# Reading a nanobody interface, one substitution at a time

The target is a carboxymuconolactone decarboxylase family protein from *Corynebacterium urogenitale*.

Target sequence: MAFMCDSLPLDEVTPGAYRALLDLLRVSRSTSRRAQLPADIRELVCVRASQLNGCNVCLDVHIPLAVRAGVAREKLAALEKRRDPPANGAVQWTEAEVAALDLAERLTLTADPRWGNKTELAQAVARAAEVFSREQIAALEWTVVTINSFNRVSILGDL

Starting nanobody, the first working design: EVQLQESGGGLVQAGGSLRLSCAASGSISNYLQVGWYRQAPGKQREVVAVIILQFIIEYVDSVKGRFTISRDNAKNTVYLQMNSLKPEDTAVYYCNVRSLFRGGREEWGKGTLVTVSS

Modelled complex:
Amino acid sequence: MAFMCDSLPLDEVTPGAYRALLDLLRVSRSTSRRAQLPADIRELVCVRASQLNGCNVCLDVHIPLAVRAGVAREKLAALEKRRDPPANGAVQWTEAEVAALDLAERLTLTADPRWGNKTELAQAVARAAEVFSREQIAALEWTVVTINSFNRVSILGDL
Amino acid sequence: EVQLQESGGGLVQAGGSLRLSCAASGSISNYLQVGWYRQAPGKQREVVAVIILQFIIEYVDSVKGRFTISRDNAKNTVYLQMNSLKPEDTAVYYCNVRSLFRGGREEWGKGTLVTVSS
């Protein structure tokens, strides 16, 4: 295969597509600010999506951003095992954090039956509506879509 | 590979200002992260200021309000304006870029010394 020895550098080969992705990120972040989506929530879901997709470069960026946004280091350390915590390492998650993380996980793993189906995704959105405004939910969903896109592009650059 | 060269370091009295420049040998506009790190004697290198994906700007708390990172994409140059300098800011300052691609490959400059005297 043409790219087995080296990664395909999408920012160089297709600079216009990469610039469009950067524009999406800029709009997604302004959307979050206008919706008053808390920065700690935004970064927490970016870390979680990056864990699920195995994007170490994105984790190296978003973990420090999450800390600076106010996410407790203990929460970041516990995040991968949130649904199955060790007996002596349990962390208390707020309702907003649980709703945002559940939505992010199910939206990231949409086709994985272990994470449910479209009905369960719709229920995750409905639960998010109990703690977030409709504008905040839209901002959160765009954040998840955007980080998933960057995860894929970065992983392709690391083959 | 992009090569980075810092300039603008030197000796300054507390309360003074310095402007660091980092000239890159090629385009840095599409890098995941460009920024400044510093290392004081006997300490680990720490982030000072970064621009992530062209527009997300973050500073370490100790420099907020005093330092400003900026860039000039046409000149392939990153700047750090350092105002109200304190002796605690004494360090070697390094320019860094990190790619979203190639496993997150980083390029570093050789550093420029900033000394802030009391």
């Amino acid at each position: 295969m043409a790219f087995m020895c080296d990664s395909l550098p999408l920012d160089e080969v297709t600079p216009g597509a990469y610039r469009a992705l950067l524009d999406l990120l800029r709009v997604s972040r302004s959307t979050s600010r206008r919706a008053q989506l808390p920065a700690d929530i935004r970064e927490l879901v970016c870390v979680r999506a990056s864990q699920l997709n195995g994007c170490n470069v994105c984790l190296d960026v978003h973990i420090p951003l999450a800390v600076r946004a106010g996410v407790a280091r203990e929460k970041l350390a516990a995040l991968e095992k949130r649904r199955d915590p060790p007996a002596n390492g349990a962390v208390q998650w707020t309702e907003a954090e649980v709703a945002a993380l559940d939505l992010a996980e199910r939206l990231t793993l949409t086709a994985d039956p272990r994470w449910g189906n479209k009905t369960e995704l719709a229920q995750a959105v409905a639960r998010a509506a109990e703690v977030f405004s409709r504008e905040q939910i839209a901002a959160l969903e765009w954040t998840v879509v955007t980080i998933n896109s960057f995860n894929r592009v970065s992983i392709l650059g690391d083959l | 590979e992009v090569q980075l060269q810092e300039s603008g370091g030197g000796l300054v009295q507390a309360g003074g200002s310095l402007r660091l420049s980092c000239a890159a040998s090629g385009s840095i506009s599409n890098y995941l992260q460009v920024g400044w790190y510093r290392q004081a004697p006997g300490k680990q290198r720490e982030v000072v200021a970064v621009i992530i994906l062209q527009f997300i700007i973050e500073y370490v708390d100790s420099v907020k309000g005093r330092f400003t990172i900026s860039r000039d994409n046409a000149k392939n140059t990153v700047y750090l304006q350092m105002n109200s300098l304190k002796p605690e800011d004494t360090a070697v300052y390094y320019c860094n870029v990190r790619s979203l691609f190639r496993g997150g490959r980083e390029e570093w400059g050789k550093g420029t010394l900033v000394t802030v005297s009391s």

The structures and binding effects described here are all computed, and none has been measured in an experiment. Residues are numbered straight along each chain as shown, not by an antibody scheme.

## 1. p.Leu100Phe

Does predicted binding rise after p.Leu100Phe? Leu100 sits in the binder's third binding loop, CDR3. Its side chain rests against the target's Tyr18 and Ser154, and its backbone hydrogen-bonds to Ser154.

No, it is predicted to stay flat, and Leu100 is kept. Phe100 reaches more of the target, touching Tyr18, Val57, Phe150, Val153 and Ser154, but the backbone hydrogen bond is missing from the model. The wider contact and the lost bond may roughly cancel.

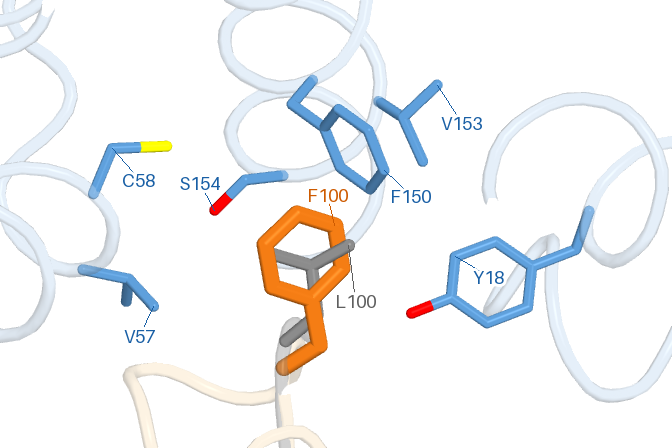
p.Leu100Phe with the target's Tyr18, Val57, Cys58, Phe150, Val153 and Ser154; the old side chain is gray, the new one orange and the target's residues blue. Throughout, dashed lines are the polar contacts of just the one model drawn; only those that persist from model to model count as bonds in the text.

## 2. p.Gln54Gly

Up, down or flat: predicted binding after p.Gln54Gly? Gln54, in CDR2, makes only light contact with the target's Leu22.

Flat, by prediction, so Gln54 stays. Gly54 has no side chain and touches nothing steadily. Elsewhere in the model, the binder's Arg102 forms a salt bridge with the target's Glu12, while Ile52 loses its contact with Val61. Since Gln54 contributed little contact, there was probably little to lose.

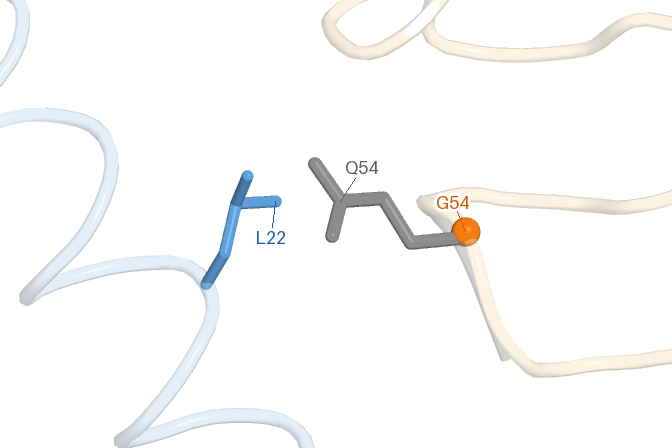
p.Gln54Gly with the target's Leu22.

## 3. p.Phe55Val

What does p.Phe55Val do to the binder's predicted affinity for the target? Phe55, also in CDR2, lies against the target's Leu25 and Arg26.

It is predicted to lower it, and the working design keeps Phe55. Val55 still meets both Leu25 and Arg26, so the list of partners doesn't explain the drop. A likely reason is size: valine is smaller and not aromatic, and can cover less of the same surface.

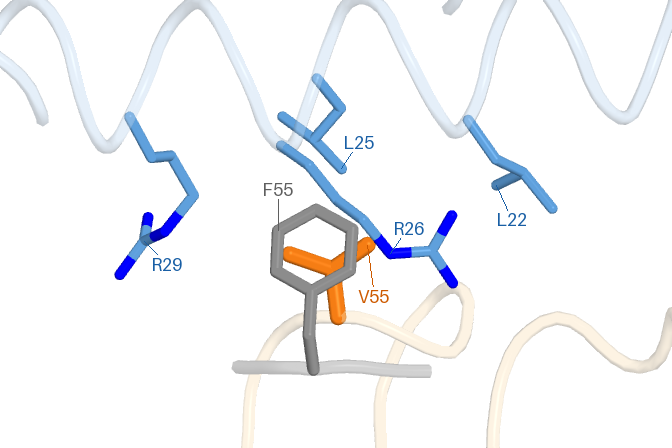
p.Phe55Val with the target's Leu22, Leu25, Arg26 and Arg29.

## 4. p.Phe101Thr

How does p.Phe101Thr alter the predicted recognition of the target? Phe101, in CDR3, touches the target's Asp11, Val153 and Gly157.

Recognition is predicted to improve, and Thr101 joins the working design. Thr101 contacts Pro9, Val153 and Gly157 and hydrogen-bonds to Asp11. Around it, the side chain of the binder's Asn30 hydrogen-bonds to the backbone of Asp11, Leu100 reaches Val153, and Arg102 pairs with Glu12. A small polar side chain probably suits the acidic Asp11 better than a bulky, greasy ring does.

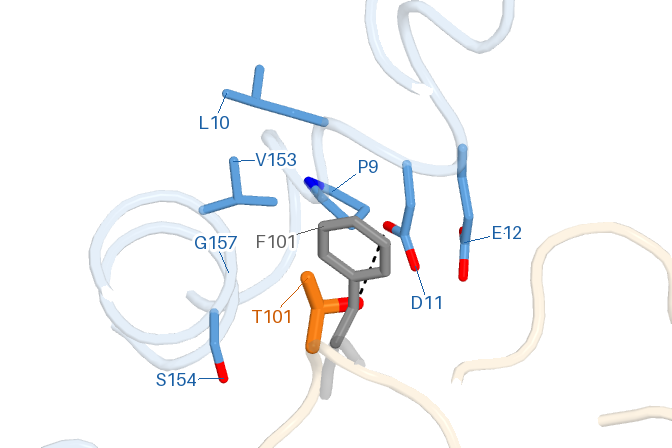
p.Phe101Thr with the target's Pro9, Leu10, Asp11, Glu12, Val153, Ser154 and Gly157.

## 5. p.Gly104Phe

Does predicted binding rise after p.Gly104Phe? Gly104 is in CDR3, where it grazes the target's Val57.

No, it is predicted to fall, and Gly104 remains. Phe104 does settle against Val57, but other contacts disappear: Asn30 with Tyr18, Leu100 with Val153, and the Leu100 backbone hydrogen bond to Ser154. The large ring may gain its own contact at the expense of its neighbors'.

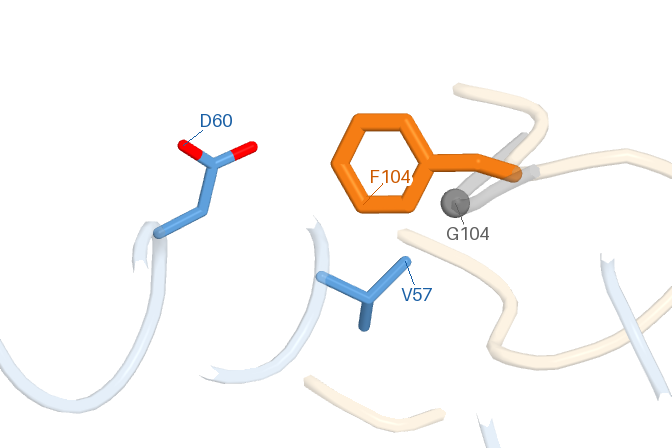
p.Gly104Phe with the target's Val57 and Asp60.

## 6. p.Glu106Gln

Up, down or flat: predicted binding after p.Glu106Gln? Glu106 lies toward the end of CDR3 and has no steady contact with the target.

Flat, by prediction; Glu106 stays. Gln106 has no steady contact either. The substitution removes a negative charge, but apparently at a place too far from the target for it to matter much.

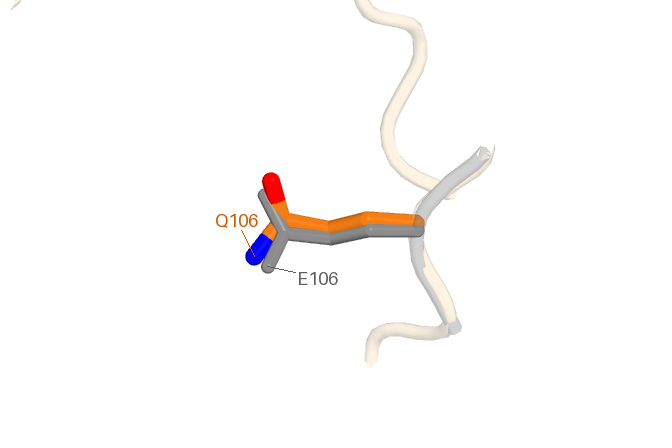
p.Glu106Gln, with no target residue close enough to be drawn.

## 7. p.Leu100Ile

What does p.Leu100Ile do to the binder's predicted affinity for the target? In the working design, Leu100 rests on the target's Tyr18, Val153 and Ser154, with its backbone hydrogen-bonded to Ser154.

Nothing meaningful is expected; affinity holds steady and Leu100 is retained. Ile100 keeps the backbone bond and touches Asp11, Tyr18, Phe150 and Ser154. The two side chains are alike in size and greasiness, which probably explains why they rank together.

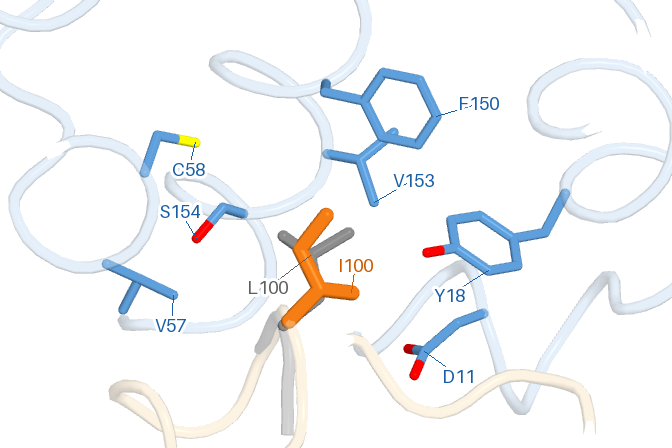
p.Leu100Ile with the target's Asp11, Tyr18, Val57, Cys58, Phe150, Val153 and Ser154.

## 8. p.Gly103Ile

How does p.Gly103Ile alter the predicted recognition of the target? Gly103, in CDR3, has no side chain, and its backbone hydrogen-bonds to the target's Asp158.

Recognition is predicted to worsen severely, so the variant is dropped. Ile103 keeps that backbone bond and adds side-chain contact with Asp158. Yet Asn30 loses both its hydrogen bond to the backbone of Asp11 and its contact with Tyr18, and Leu100 no longer reaches Val153. Added bulk, greasy and next to a charged residue, probably fits poorly here.

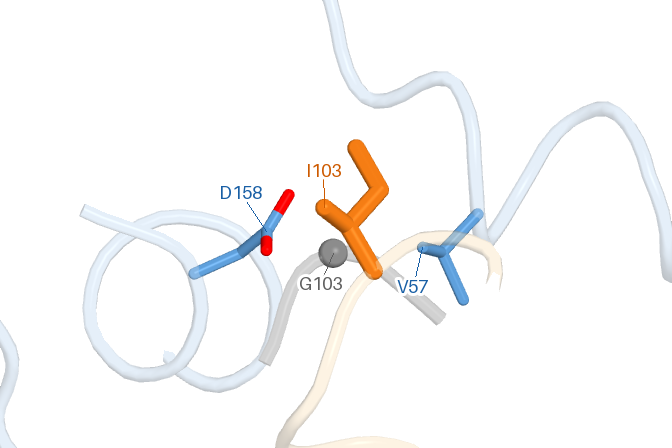
p.Gly103Ile with the target's Val57 and Asp158.

## 9. p.Arg98Tyr

Does predicted binding rise after p.Arg98Tyr? Arg98, at the start of CDR3, lies against the target's Asp60 and forms a salt bridge with it.

No, it is predicted to fall steeply, and Arg98 is kept. The model can't place the Tyr98 variant on the target with any confidence, so its contacts can't be read. Tyrosine carries no positive charge to pair with Asp60, and that loss is the likeliest reason.

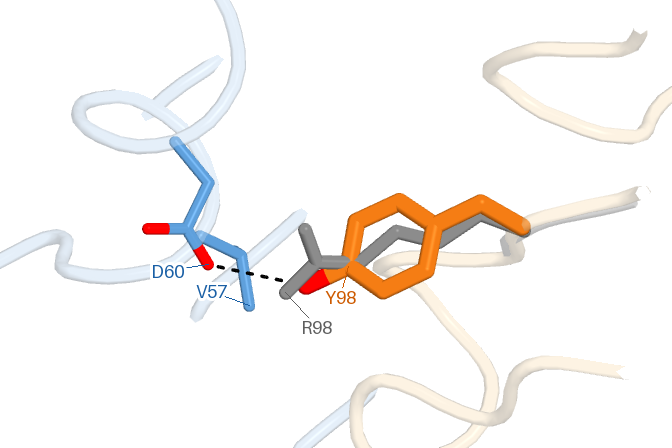
p.Arg98Tyr with the target's Val57 and Asp60.

## 10. p.Arg102Lys

Up, down or flat: predicted binding after p.Arg102Lys? Arg102, in CDR3, forms a salt bridge with the target's Glu12, and its backbone hydrogen-bonds to the backbone of Gly157.

Flat, by prediction, and Arg102 stays. Lys102 preserves both interactions and also touches Pro9. Lysine carries the same positive charge, which is probably what Glu12 mainly asks for.

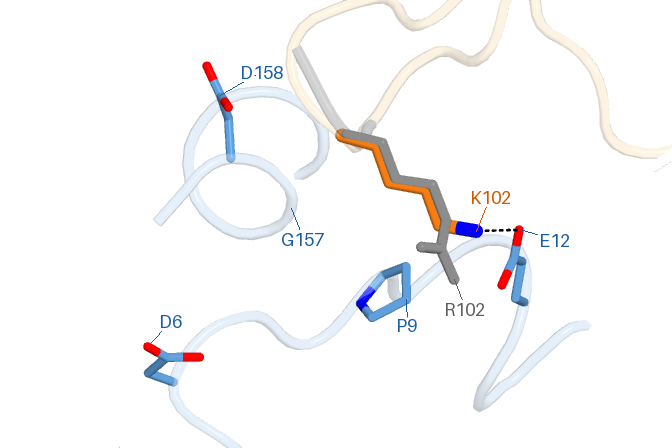
p.Arg102Lys with the target's Asp6, Pro9, Glu12, Gly157 and Asp158.

## 11. p.Ser29Glu

What does p.Ser29Glu do to the binder's predicted affinity for the target? Ser29, in CDR1, has no steady contact with the target.

It is predicted to raise it, and Glu29 enters the working design beside Thr101. Glu29 forms a salt bridge with the target's Arg19. Opposite charges attract, so a negative side chain plausibly makes use of an arginine that serine left alone.

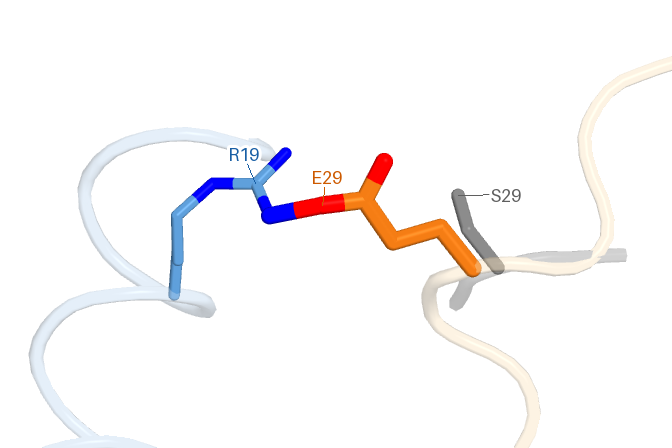
p.Ser29Glu with the target's Arg19.

## 12. p.Ser99Pro

How does p.Ser99Pro alter the predicted recognition of the target? Ser99, in CDR3, only brushes the target's Asp11 and Val57.

Recognition is predicted to worsen, and Ser99 remains. Pro99 touches nothing steadily, and the neighboring Thr101 loses its packing against Asp11. Proline restricts the backbone, so it may disturb the loop's shape more than it costs in direct contact.

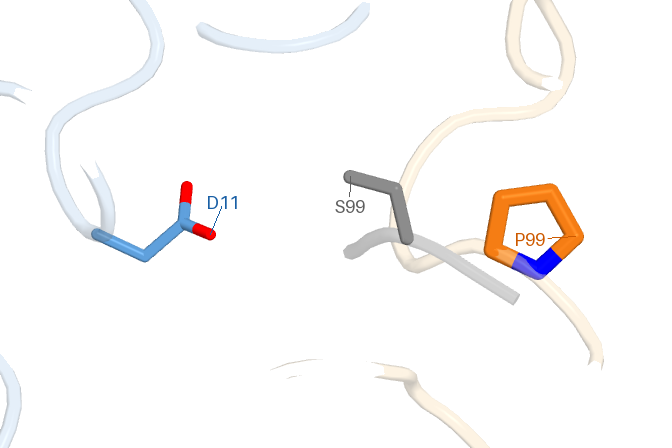
p.Ser99Pro with the target's Asp11.

## 13. p.Ile52Leu

Does predicted binding rise after p.Ile52Leu? Ile52, in CDR2, sits against the target's Leu65.

No, it is predicted to stay flat, and Ile52 is retained. Leu52 makes the same contact, as expected of a side chain so similar in size and greasiness. The salt bridge between the binder's Glu29 and the target's Arg19 is absent from this model, though, and the contacts don't show why its absence costs nothing.

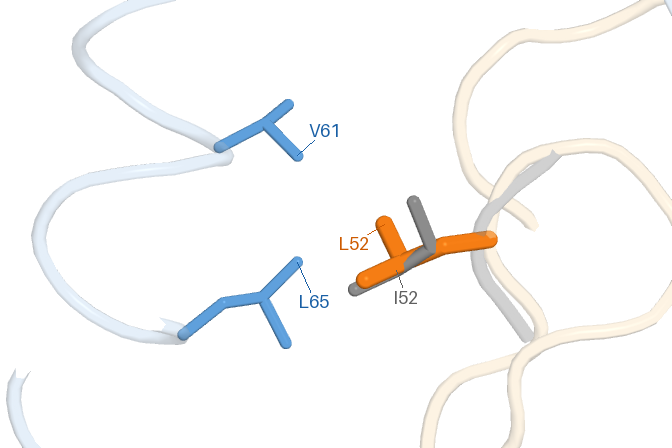
p.Ile52Leu with the target's Val61 and Leu65.

## 14. p.Leu32Phe

Up, down or flat: predicted binding after p.Leu32Phe? Leu32, in CDR1, rests on the target's Val61.

Down, by prediction, so Leu32 stays. Phe32 touches Val57 as well as Val61, so the contacts alone don't account for the decline. The larger ring may simply be harder to accommodate.

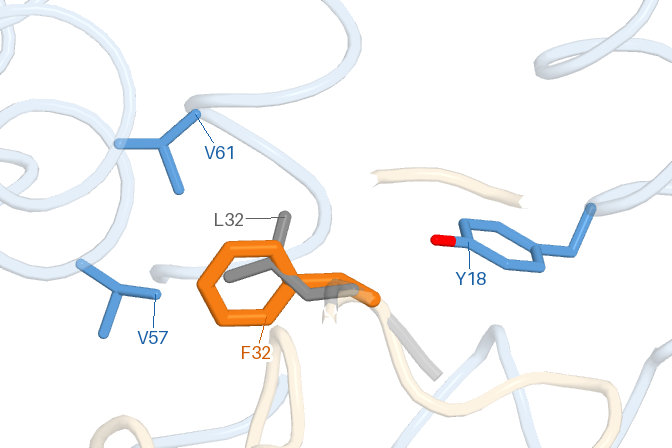
p.Leu32Phe with the target's Tyr18, Val57 and Val61.

## 15. p.Leu100Asn

What does p.Leu100Asn do to the binder's predicted affinity for the target? Leu100 still packs against the target's Tyr18, Val153 and Ser154, with its backbone bonded to Ser154.

It is predicted to lower it drastically, and Leu100 is kept. Asn100 hydrogen-bonds to Tyr18 and Ser154 but no longer packs there, and nearby Thr101 loses contact with Asp11 and Val153. A polar side chain probably makes a poor substitute for a greasy one in this spot.

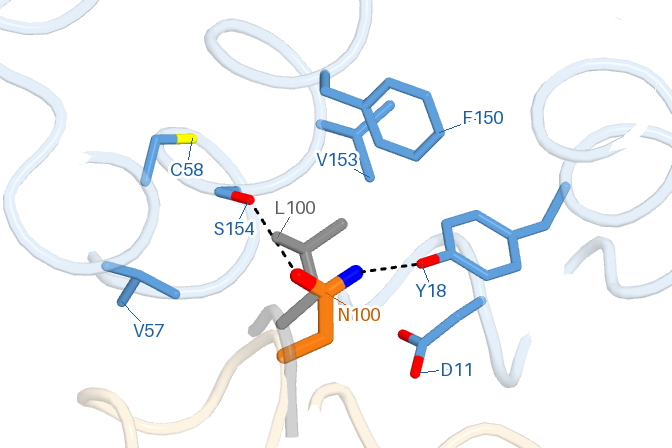
p.Leu100Asn with the target's Asp11, Tyr18, Val57, Cys58, Phe150, Val153 and Ser154.

## 16. p.Leu53Tyr

How does p.Leu53Tyr alter the predicted recognition of the target? Leu53, in CDR2, lies against the target's Leu22, Leu25 and Phe150.

Recognition is predicted to improve, and Tyr53 joins Thr101 and Glu29 in the working design. Tyr53 keeps all three partners, then adds contact and a hydrogen bond with His62. Tyrosine offers both a broad ring for the greasy neighbors and a polar group for the histidine, which likely explains the gain.

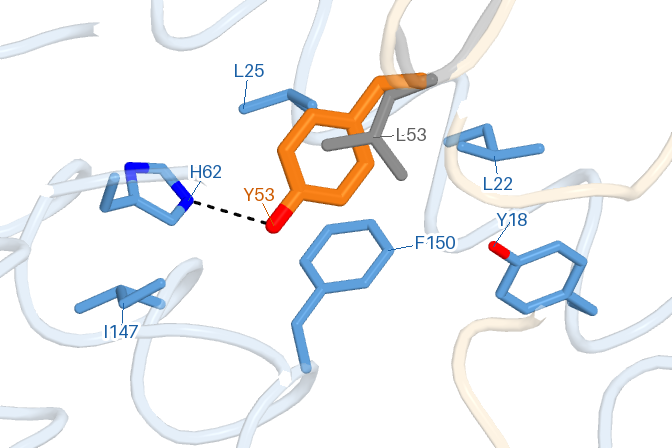
p.Leu53Tyr with the target's Tyr18, Leu22, Leu25, His62, Ile147 and Phe150.

## 17. p.Ser99Thr

Does predicted binding rise after p.Ser99Thr? Ser99 has only its faint contacts with the target's Asp11 and Val57.

No, it is predicted to stay flat, and Ser99 remains. Thr99 still brushes Val57 but not Asp11. The two residues are both small and polar, so little change is unsurprising.

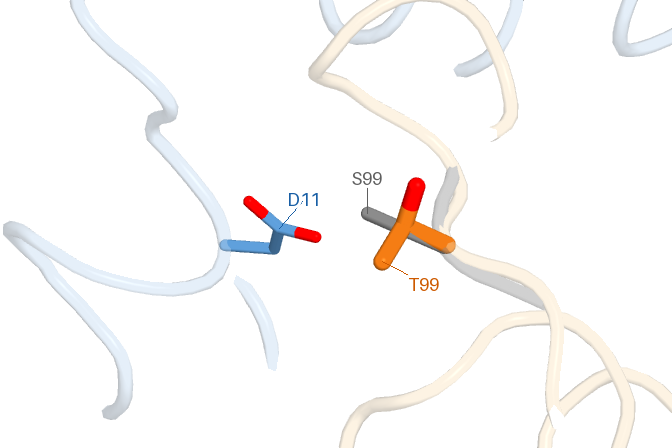
p.Ser99Thr with the target's Asp11.

## The best design

The last working design is the overall best. It carries p.Ser29Glu, p.Leu53Tyr and p.Phe101Thr, and is predicted to bind far better than the start.

Final nanobody: EVQLQESGGGLVQAGGSLRLSCAASGSIENYLQVGWYRQAPGKQREVVAVIIYQFIIEYVDSVKGRFTISRDNAKNTVYLQMNSLKPEDTAVYYCNVRSLTRGGREEWGKGTLVTVSS

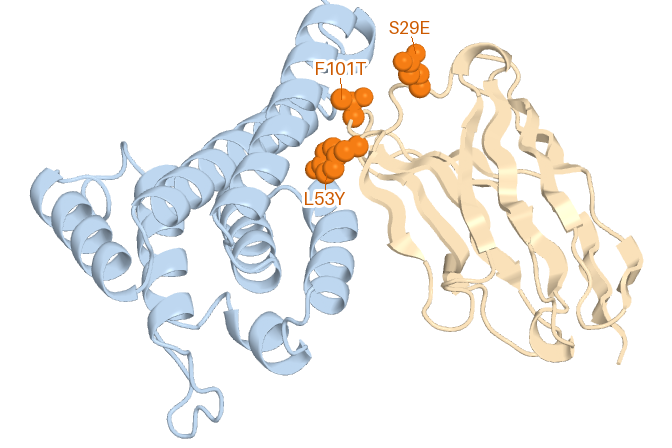
The whole final complex, with the target in pale blue, the binder in pale orange and the side chains that differ from the start as orange spheres.

## What this target wants from a binder

The predictions favor a greasy center ringed by matched charges. At position 100, leucine, isoleucine and phenylalanine rank alike while asparagine fails badly, so the patch around the target's Tyr18 and Ser154 seems to want a greasy side chain. Position 52 accepts isoleucine or leucine against Leu65. Position 55 favors phenylalanine over the smaller valine, but position 32 favors leucine over phenylalanine, so bigger isn't always better. Position 53 favors tyrosine, which can serve both the greasy surface and His62.

For charge, keep arginine at 98 opposite Asp60, and a positive residue at 102 opposite Glu12, where arginine and lysine do equally well. Glutamate at 29 is favored facing Arg19, although the value of that salt bridge is less certain, since one variant lost it in the model without ranking lower. Threonine at 101 suits Asp11 better than phenylalanine does.

In CDR3, avoid bulk at glycines 103 and 104, and avoid proline at 99, where serine and threonine are equally acceptable. Positions 54 and 106 tolerated the single substitution tried at each, so they look like less promising places to seek gains.